Designing a minibinder against a cyanovirin-N domain

How does a helical protein grip a surface where greasy side chains lie among charged ones? The site on our target, a cyanovirin-N domain-containing protein from Cyanophyceae, is built mostly of strands and loops, and it mixes methionine and isoleucine with arginine and acidic residues. Covering a nonpolar group is generally favorable, but covering a charge strips away its water, a cost that needs repaying.

The target sequence: MGSSYQYTCENISIHGDVISATCQRRDGSWNETSLSLRGIENIDGILEVTDPYARSSFQLSATNISIDGDVLSATCRRMDGLWNESSLVLNGIENIDGNLEYTGSP

The starting design, a minibinder of 93 residues: QQNQQQRQQQIRQAQQRLRRLHRRMQRTRQNPGATEADYRRAIRERRRALDGDDDIGFEAYMQMAAAERQRIFEAYMAMRARLKELKAERARQ

Modelled complex:
Amino acid sequence: MGSSYQYTCENISIHGDVISATCQRRDGSWNETSLSLRGIENIDGILEVTDPYARSSFQLSATNISIDGDVLSATCRRMDGLWNESSLVLNGIENIDGNLEYTGSP
Amino acid sequence: QQNQQQRQQQIRQAQQRLRRLHRRMQRTRQNPGATEADYRRAIRERRRALDGDDDIGFEAYMQMAAAERQRIFEAYMAMRARLKELKAERARQ
């Protein structure tokens, strides 16, 4: 489980639901690339992949969104109005010749 | 004062939308012919109503009575659970 892009990409960052990185191509050159995360929802303060073919929505009710390797973290709004720190391992994202791509199920 | 009145009207309208969506969720749950697409659509619509471009939906939700908030949240979670079951049934076929 998990992803593999983090081993061949540098400067990995996230803004909203979009991860960005500088990823190494097969020829050794570097490419700037980005990928919109799929299907991640904030369910009562918990990050969860609910429909891997839908656009993510967690970013609409979360703050302090960060990425460390293939681990997404955010401060997510609970349905009672309080906030919970939640993390989620991102699945199926790879560096394909310098491009971030989903190659398996999120 | 005028802005406060406009905000309160927006909140009342958002509450009405949430109540309509709640009724739709319940109708979908009660329909044995409802499909995965029906469940996805209802879930997406409820998500948009609460987490749209501004905080009106969530503010409206928080101003509802606690029992009503709980019923709406429970219906949403039941919708998600049933969608998961339908997906598992399809995968076995």
């Amino acid at each position: 489980m998990g992803s593999s892009y983090q081993y061949t990409c540098e400067n990995i960052s996230i803004h909203g639901d979009v991860i960005s990185a500088t990823c190494q191509r097969r020829d050794g050159s570097w490419n700037e690339t980005s990928l919109s995360l799929r299907g991640i929802e904030n369910i009562d303060g918990i990050l969860e992949v609910t429909d891997p073919y839908a656009r993510s929505s967690f970013q609409l009710s979360a703050t302090n969104i960060s990425i460390d390797g293939d681990v997404l973290s955010a401060t997510c709004r609970r349905m009672d109005g309080l906030w919970n720190e939640s993390s989620l391992v991102l699945n199926g994202i790879e560096n394909i010749d310098g491009n971030l791509e989903y190659t398996g199920s999120p | 004062q005028q802005n406060q009145q406009q905000r309160q009207q927006q909140i009342r309208q958002a509450q009405q939308r949430l109540r309509r969506l709640h009724r739709r969720m319940q109708r979908t749950r009660q329909n044995p012919g409802a499909t995965e697409a029906d469940y996805r659509r209802a879930i997406r619509e409820r998500r948009r109503a609460l987490d749209g471009d501004d905080d009106i939906g969530f503010e409206a939700y928080m101003q509802m009575a606690a029992a009503e908030r709980q019923r709406i949240f429970e219906a949403y979670m039941a919708m998600r659970a049933r969608l998961k079951e339908l997906k598992a049934e399809r995968a076995r076929q």

All structures and binding effects here are computed rather than measured, so they may be mistaken. Each variant is made from the running best, initially the starting design, and compared with it.

1. Problem: Does K84R disrupt the binder's association with the target? Solution: Yes, association is predicted to be severely disrupted. Lys84, in binder helix 4, has no steady partner on the target, yet with arginine there the complex cannot be modelled with confidence. Both residues are positive, and the contacts do not explain the loss. We keep the starting design.

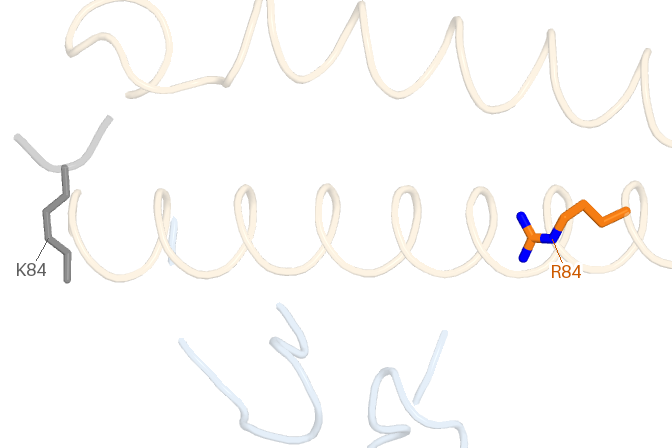
K84R is laid onto the earlier design's pose, with the old side chain gray and the new one orange; target residues, blue in other close-ups, are too distant to be drawn. Each close-up shows one of several predicted models, with close polar atoms joined by dashes; the text goes by what most predictions agree on, which may be fewer bonds.

2. Problem: Where does the R46F variant stand relative to the running best? Solution: Ahead of it in predicted binding. Arg46, in binder helix 2, only grazes the target's Met79, whereas Phe46 rests against it. An aromatic ring probably suits that nonpolar, sulfur-containing side chain better than a charged group does. Next door, binder Arg47 gives up target Glu41 and Ser57 for a hydrogen bond to the backbone of target Asn42. We carry R46F forward.

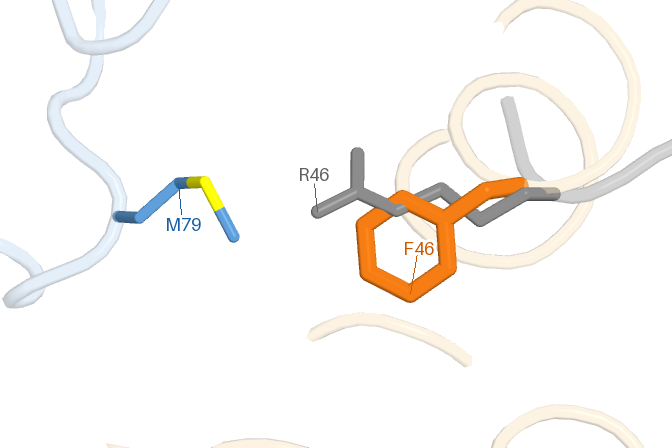
R46F is shown with target Met79.

3. Problem: Suppose we introduce F58A; what happens to binding? Solution: Predicted binding decreases sharply. Phe58, in binder helix 3, lies across target Arg77, Met79 and Gly81. With alanine, no reliable arrangement of the complex emerges, presumably because a methyl group cannot span the surface that the ring covers.

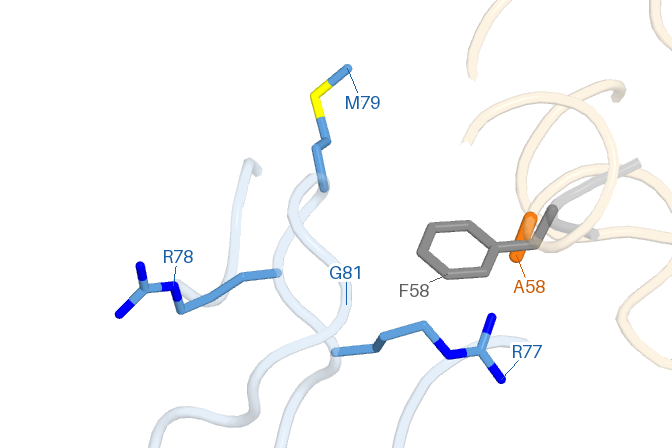
F58A is shown with target Arg77, Arg78, Met79 and Gly81.

4. Problem: How does the Y61T variant bind compared with the running best? Solution: It is expected to bind far more weakly. Tyr61, also in binder helix 3, leans on target Met79, and with threonine the binder's placement becomes uncertain. Threonine is probably too short to reach the methionine, and its branching near the backbone is generally unfavorable in a helix.

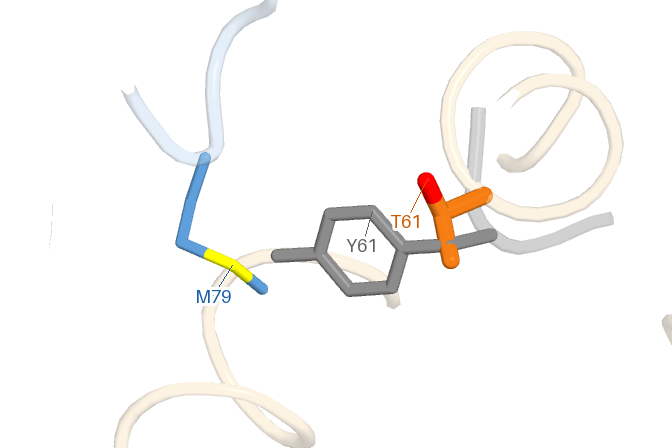
Y61T is shown with target Met79.

5. Problem: Is binding impaired by F58Q? Solution: Yes, greatly impaired in the prediction. Binder Gln58 still lies against target Arg77 and makes a hydrogen bond to the backbone of target Met79, but the ring's packing against Met79 and Gly81 is gone. The polar contact apparently cannot repay the loss of a broad nonpolar face.

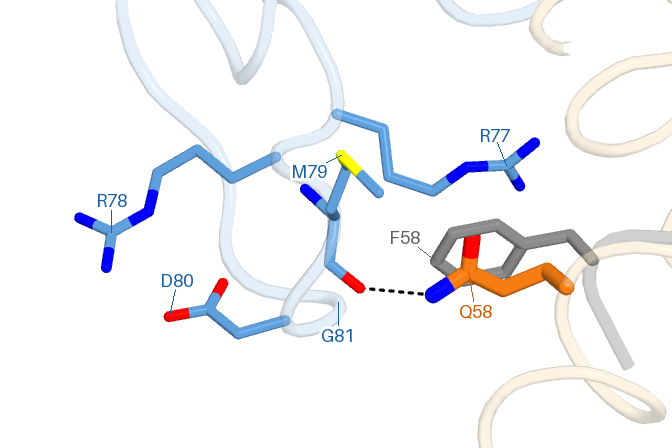
F58Q is shown with the target stretch from Arg77 to Gly81.

6. Problem: Does D51Y disrupt association? Solution: Yes, modelled association is badly disrupted. Asp51, in binder helix 2, forms a salt bridge with target Arg77 and a hydrogen bond with target Ser61. Tyrosine makes neither, though it still touches Ser61 and hydrogen-bonds to the backbone of Arg77. Binder Asp55 also loses its bridge to Arg77, while binder Arg47 swings from target Asn42 back to Glu41. The likely cost is leaving the target's arginine without its negative partners.

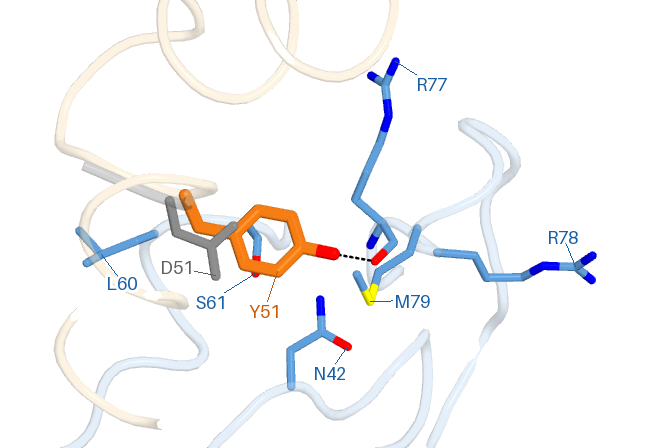
D51Y is shown with target Asn42, Leu60, Ser61 and Arg77 to Met79.

7. Problem: Where does the D51L variant stand against the running best? Solution: Far behind in predicted binding. Leucine is roughly the size of binder Asp51 but can reproduce neither its bridge to target Arg77 nor its hydrogen bond to target Ser61, and the model settles on no trustworthy complex. This suggests that filling the space is not enough.

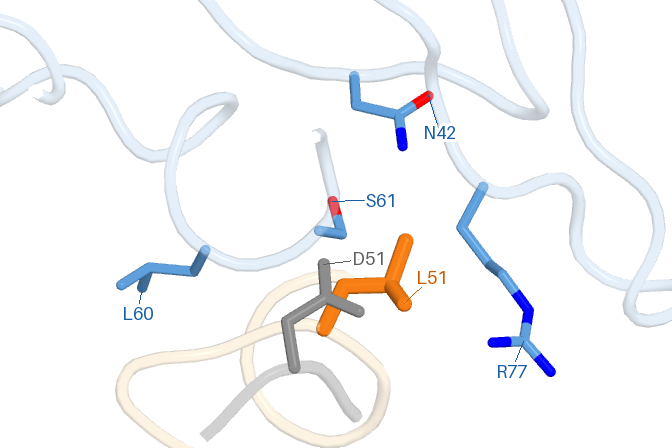
D51L is shown with target Asn42, Leu60, Ser61 and Arg77.

8. Problem: If we introduce Y61N, what happens to binding? Solution: Computed binding decreases steeply. Binder Tyr61 offers target Met79 a ring, whereas asparagine offers a small polar amide, and the binding geometry is left in doubt. Asparagine can form hydrogen bonds as tyrosine can, so the missing ingredient is more likely the ring's reach and surface.

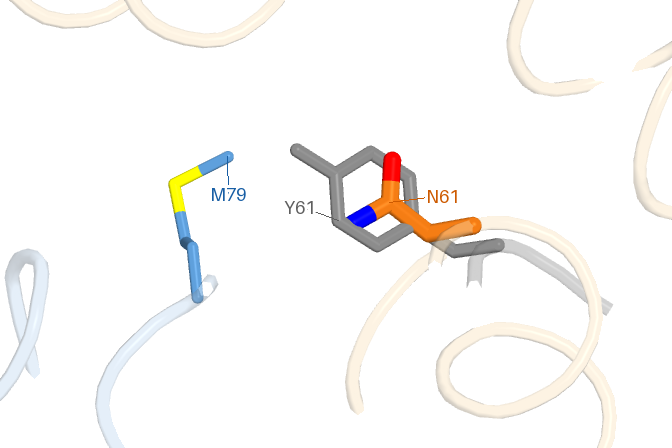
Y61N is shown with target Met79.

9. Problem: How does the Y76R variant bind compared with the running best? Solution: Much more weakly, by prediction. Tyr76 reaches from binder helix 4 to target Met79, and the arginine variant cannot be placed reliably. Arginine has the length, but it probably brings a charge to a spot better served by nonpolar surface.

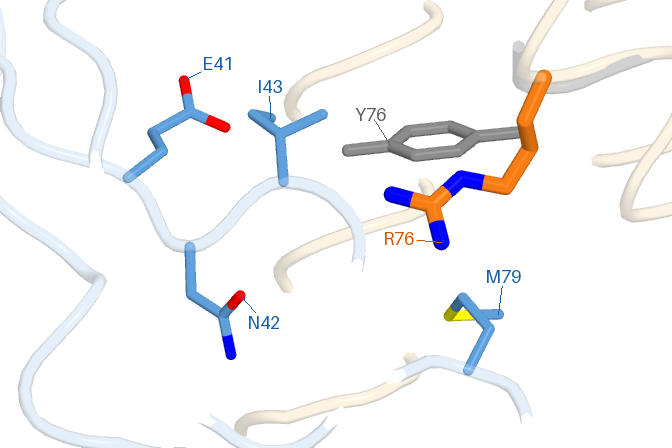
Y76R is shown with target Glu41, Asn42, Ile43 and Met79.

10. Problem: Is binding impaired by D51K? Solution: Yes, predicted binding is heavily impaired. The binder carboxylate that pairs with target Arg77 and Ser61 gives way to a positive amine, and no convincing complex results. Repulsion from the arginine may contribute, but uncharged tyrosine and leucine also fare badly, so loss of the carboxylate is the simplest shared explanation.

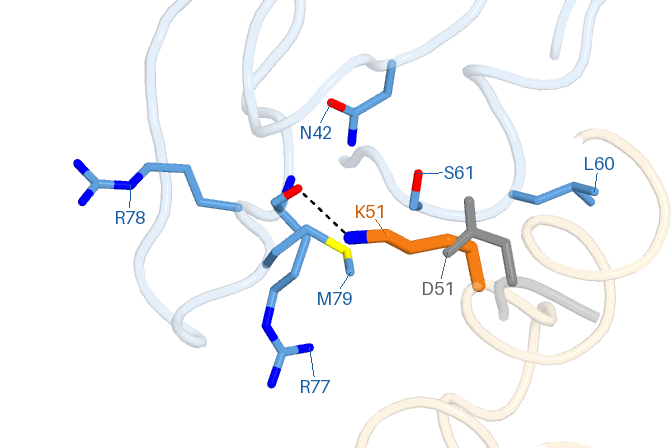
D51K is shown with target Asn42, Leu60, Ser61 and Arg77 to Met79.

11. Problem: Does F46D disrupt association? Solution: Yes, computed association is weakened. Binder Phe46 sits against target Met79, while aspartate holds no lasting contact. Elsewhere, binder Arg44 gains a salt bridge to the target's Asp51, and binder Arg48 a hydrogen bond to the backbone of target Arg55. These additions apparently fail to make up for uncovering part of the methionine.

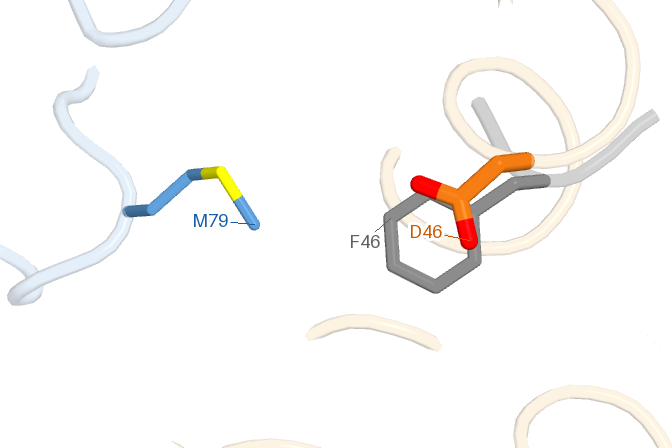
F46D is shown with target Met79.

12. Problem: Where does the Y61G variant stand relative to the running best? Solution: Far behind it, as modelled. Glycine removes the whole side chain with which binder Tyr61 meets target Met79, and the binder finds no dependable position. Glycine may also loosen the helix, but what it shares with threonine and asparagine is the absence of a large ring.

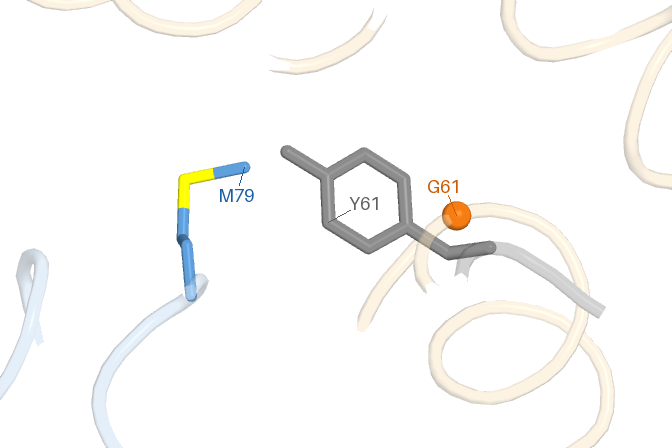
Y61G is shown with target Met79.

13. Problem: Suppose we introduce F58L; what happens to binding? Solution: It is predicted to decrease greatly. Binder Phe58 covers target Arg77, Met79 and Gly81, but with leucine the docking is too uncertain to assign contacts. Being hydrophobic seems insufficient here: a shorter, branched side chain probably cannot lie along this surface as a flat ring does.

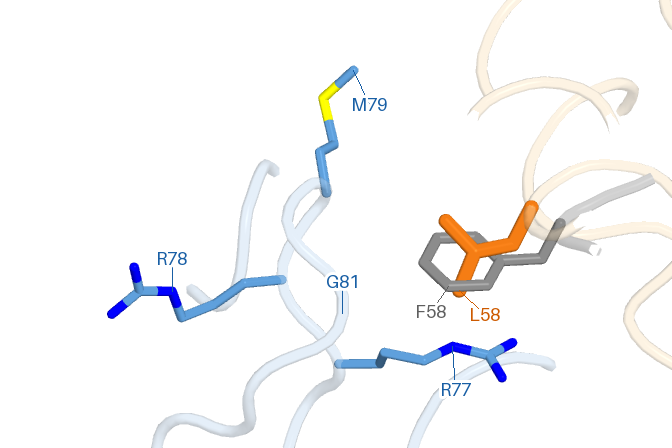
F58L is shown with target Arg77, Arg78, Met79 and Gly81.

14. Problem: How does the Y76F variant bind compared with the running best? Solution: It is predicted to bind far more tightly. Binder Phe76 keeps tyrosine's contact with target Met79 and adds target Ile43. Binder Arg47 also gains a hydrogen bond to target Ser61, and binder Asp51 settles against target Leu60. The tyrosine hydrogen-bonds to target Glu41 in the starting design but no longer does so after R46F. Removing its hydroxyl plausibly spares the cost of burying a polar group and lets the ring fit more snugly. We carry Y76F forward alongside R46F.

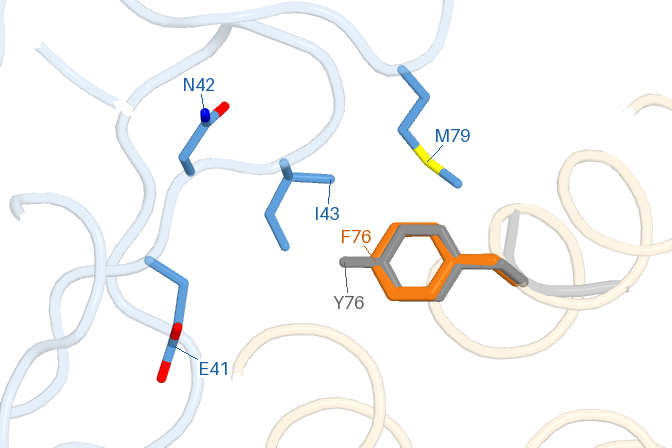
Y76F is shown with target Glu41, Asn42, Ile43 and Met79.

15. Problem: Is binding impaired by R48S? Solution: No, predicted binding is preserved at about the same level. Arg48, in binder helix 2, rests on target Ser57, and serine makes no persistent contact in its place. That interaction therefore seems to contribute little. With no clear gain, the running best keeps Arg48.

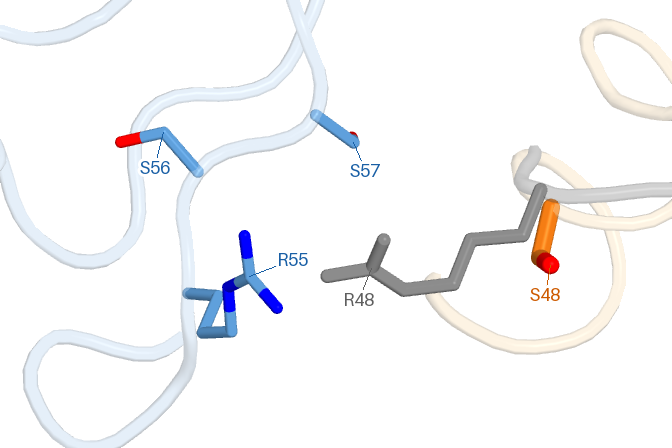
R48S is shown with target Arg55, Ser56 and Ser57.

16. Problem: Does F58M disrupt association? Solution: Yes, association is predicted to weaken. Binder Met58 retains the contacts with target Arg77 and Met79 but misses Gly81. A long, flexible, nonpolar chain seems to imitate part of the ring. The setback is smaller than with alanine, glutamine or leucine, although those variants lack Y76F, so the comparison is imperfect.

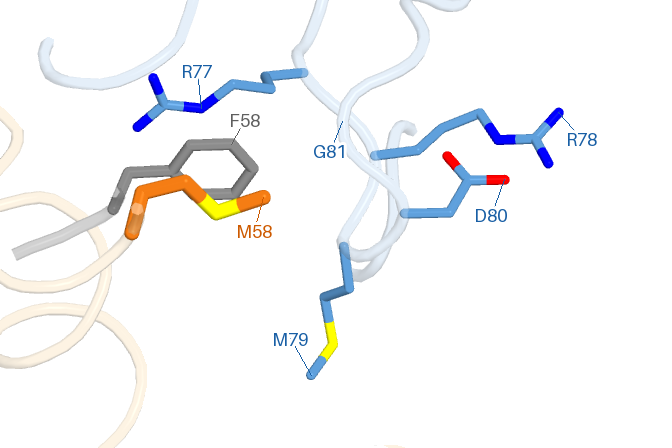
F58M is shown with the target stretch from Arg77 to Gly81.

17. Problem: Where does the R80A variant stand relative to the running best? Solution: Ahead of it in computed binding. Arg80, in binder helix 4, lies on target Ile43 and forms a salt bridge with target Glu48, whereas alanine merely brushes Ile43. In exchange, binder Met77 comes to rest on target Ile43 and Asp44, and binder Leu83 on target Thr50. A small, helix-friendly residue may let its neighbors approach more closely, outweighing the lost bridge. We carry R80A forward.

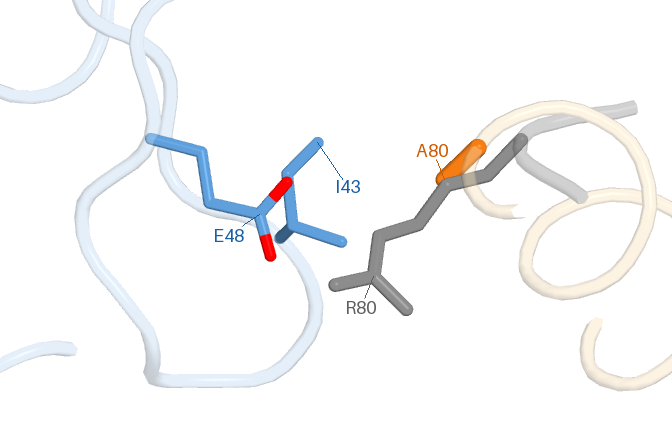
R80A is shown with target Ile43 and Glu48.

The best design overall combines R46F, Y76F and R80A. It is predicted to bind far better than the starting design, and its interface is modelled with confidence.

Its sequence: QQNQQQRQQQIRQAQQRLRRLHRRMQRTRQNPGATEADYRRAIREFRRALDGDDDIGFEAYMQMAAAERQRIFEAFMAMAARLKELKAERARQ

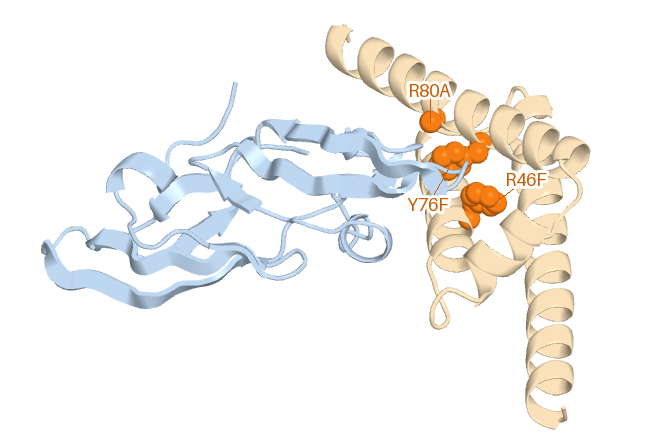
The whole final complex is shown with the target pale blue, the binder pale orange and the side chains that differ from the start as orange spheres.

What, then, does this target want from a binder? The predictions favor a nonpolar, largely aromatic enclosure for target Met79, supplied by binder Phe46, Leu50, Phe58, Tyr61, Phe73 and Phe76. Phenylalanine is the best residue tried at binder positions 46, 58 and 76. At position 61, tyrosine beats every smaller replacement tried, though other rings are untested.

Beside this cluster, the predictions favor aspartate at binder position 51, which pairs with target Arg77 and Ser61, with binder Asp55 also bridging to that arginine. Near target Ile43 they favor alanine over arginine at binder position 80, with binder Met77 and Leu83 packing alongside. The final model also joins binder Arg40 and Arg44 to target Asp51, and binder Lys84 to target Glu48, but no variant isolates the worth of those salt bridges.

The predictions argue against shrinking the rings around the target's methionine, replacing them with polar or charged groups, or removing the carboxylate at binder position 51. They also disfavor arginine at binder position 84, at least in the starting design, for reasons the contacts leave open. Above all, they favor keeping target Met79 covered by rings and target Arg77 paired with negative charge.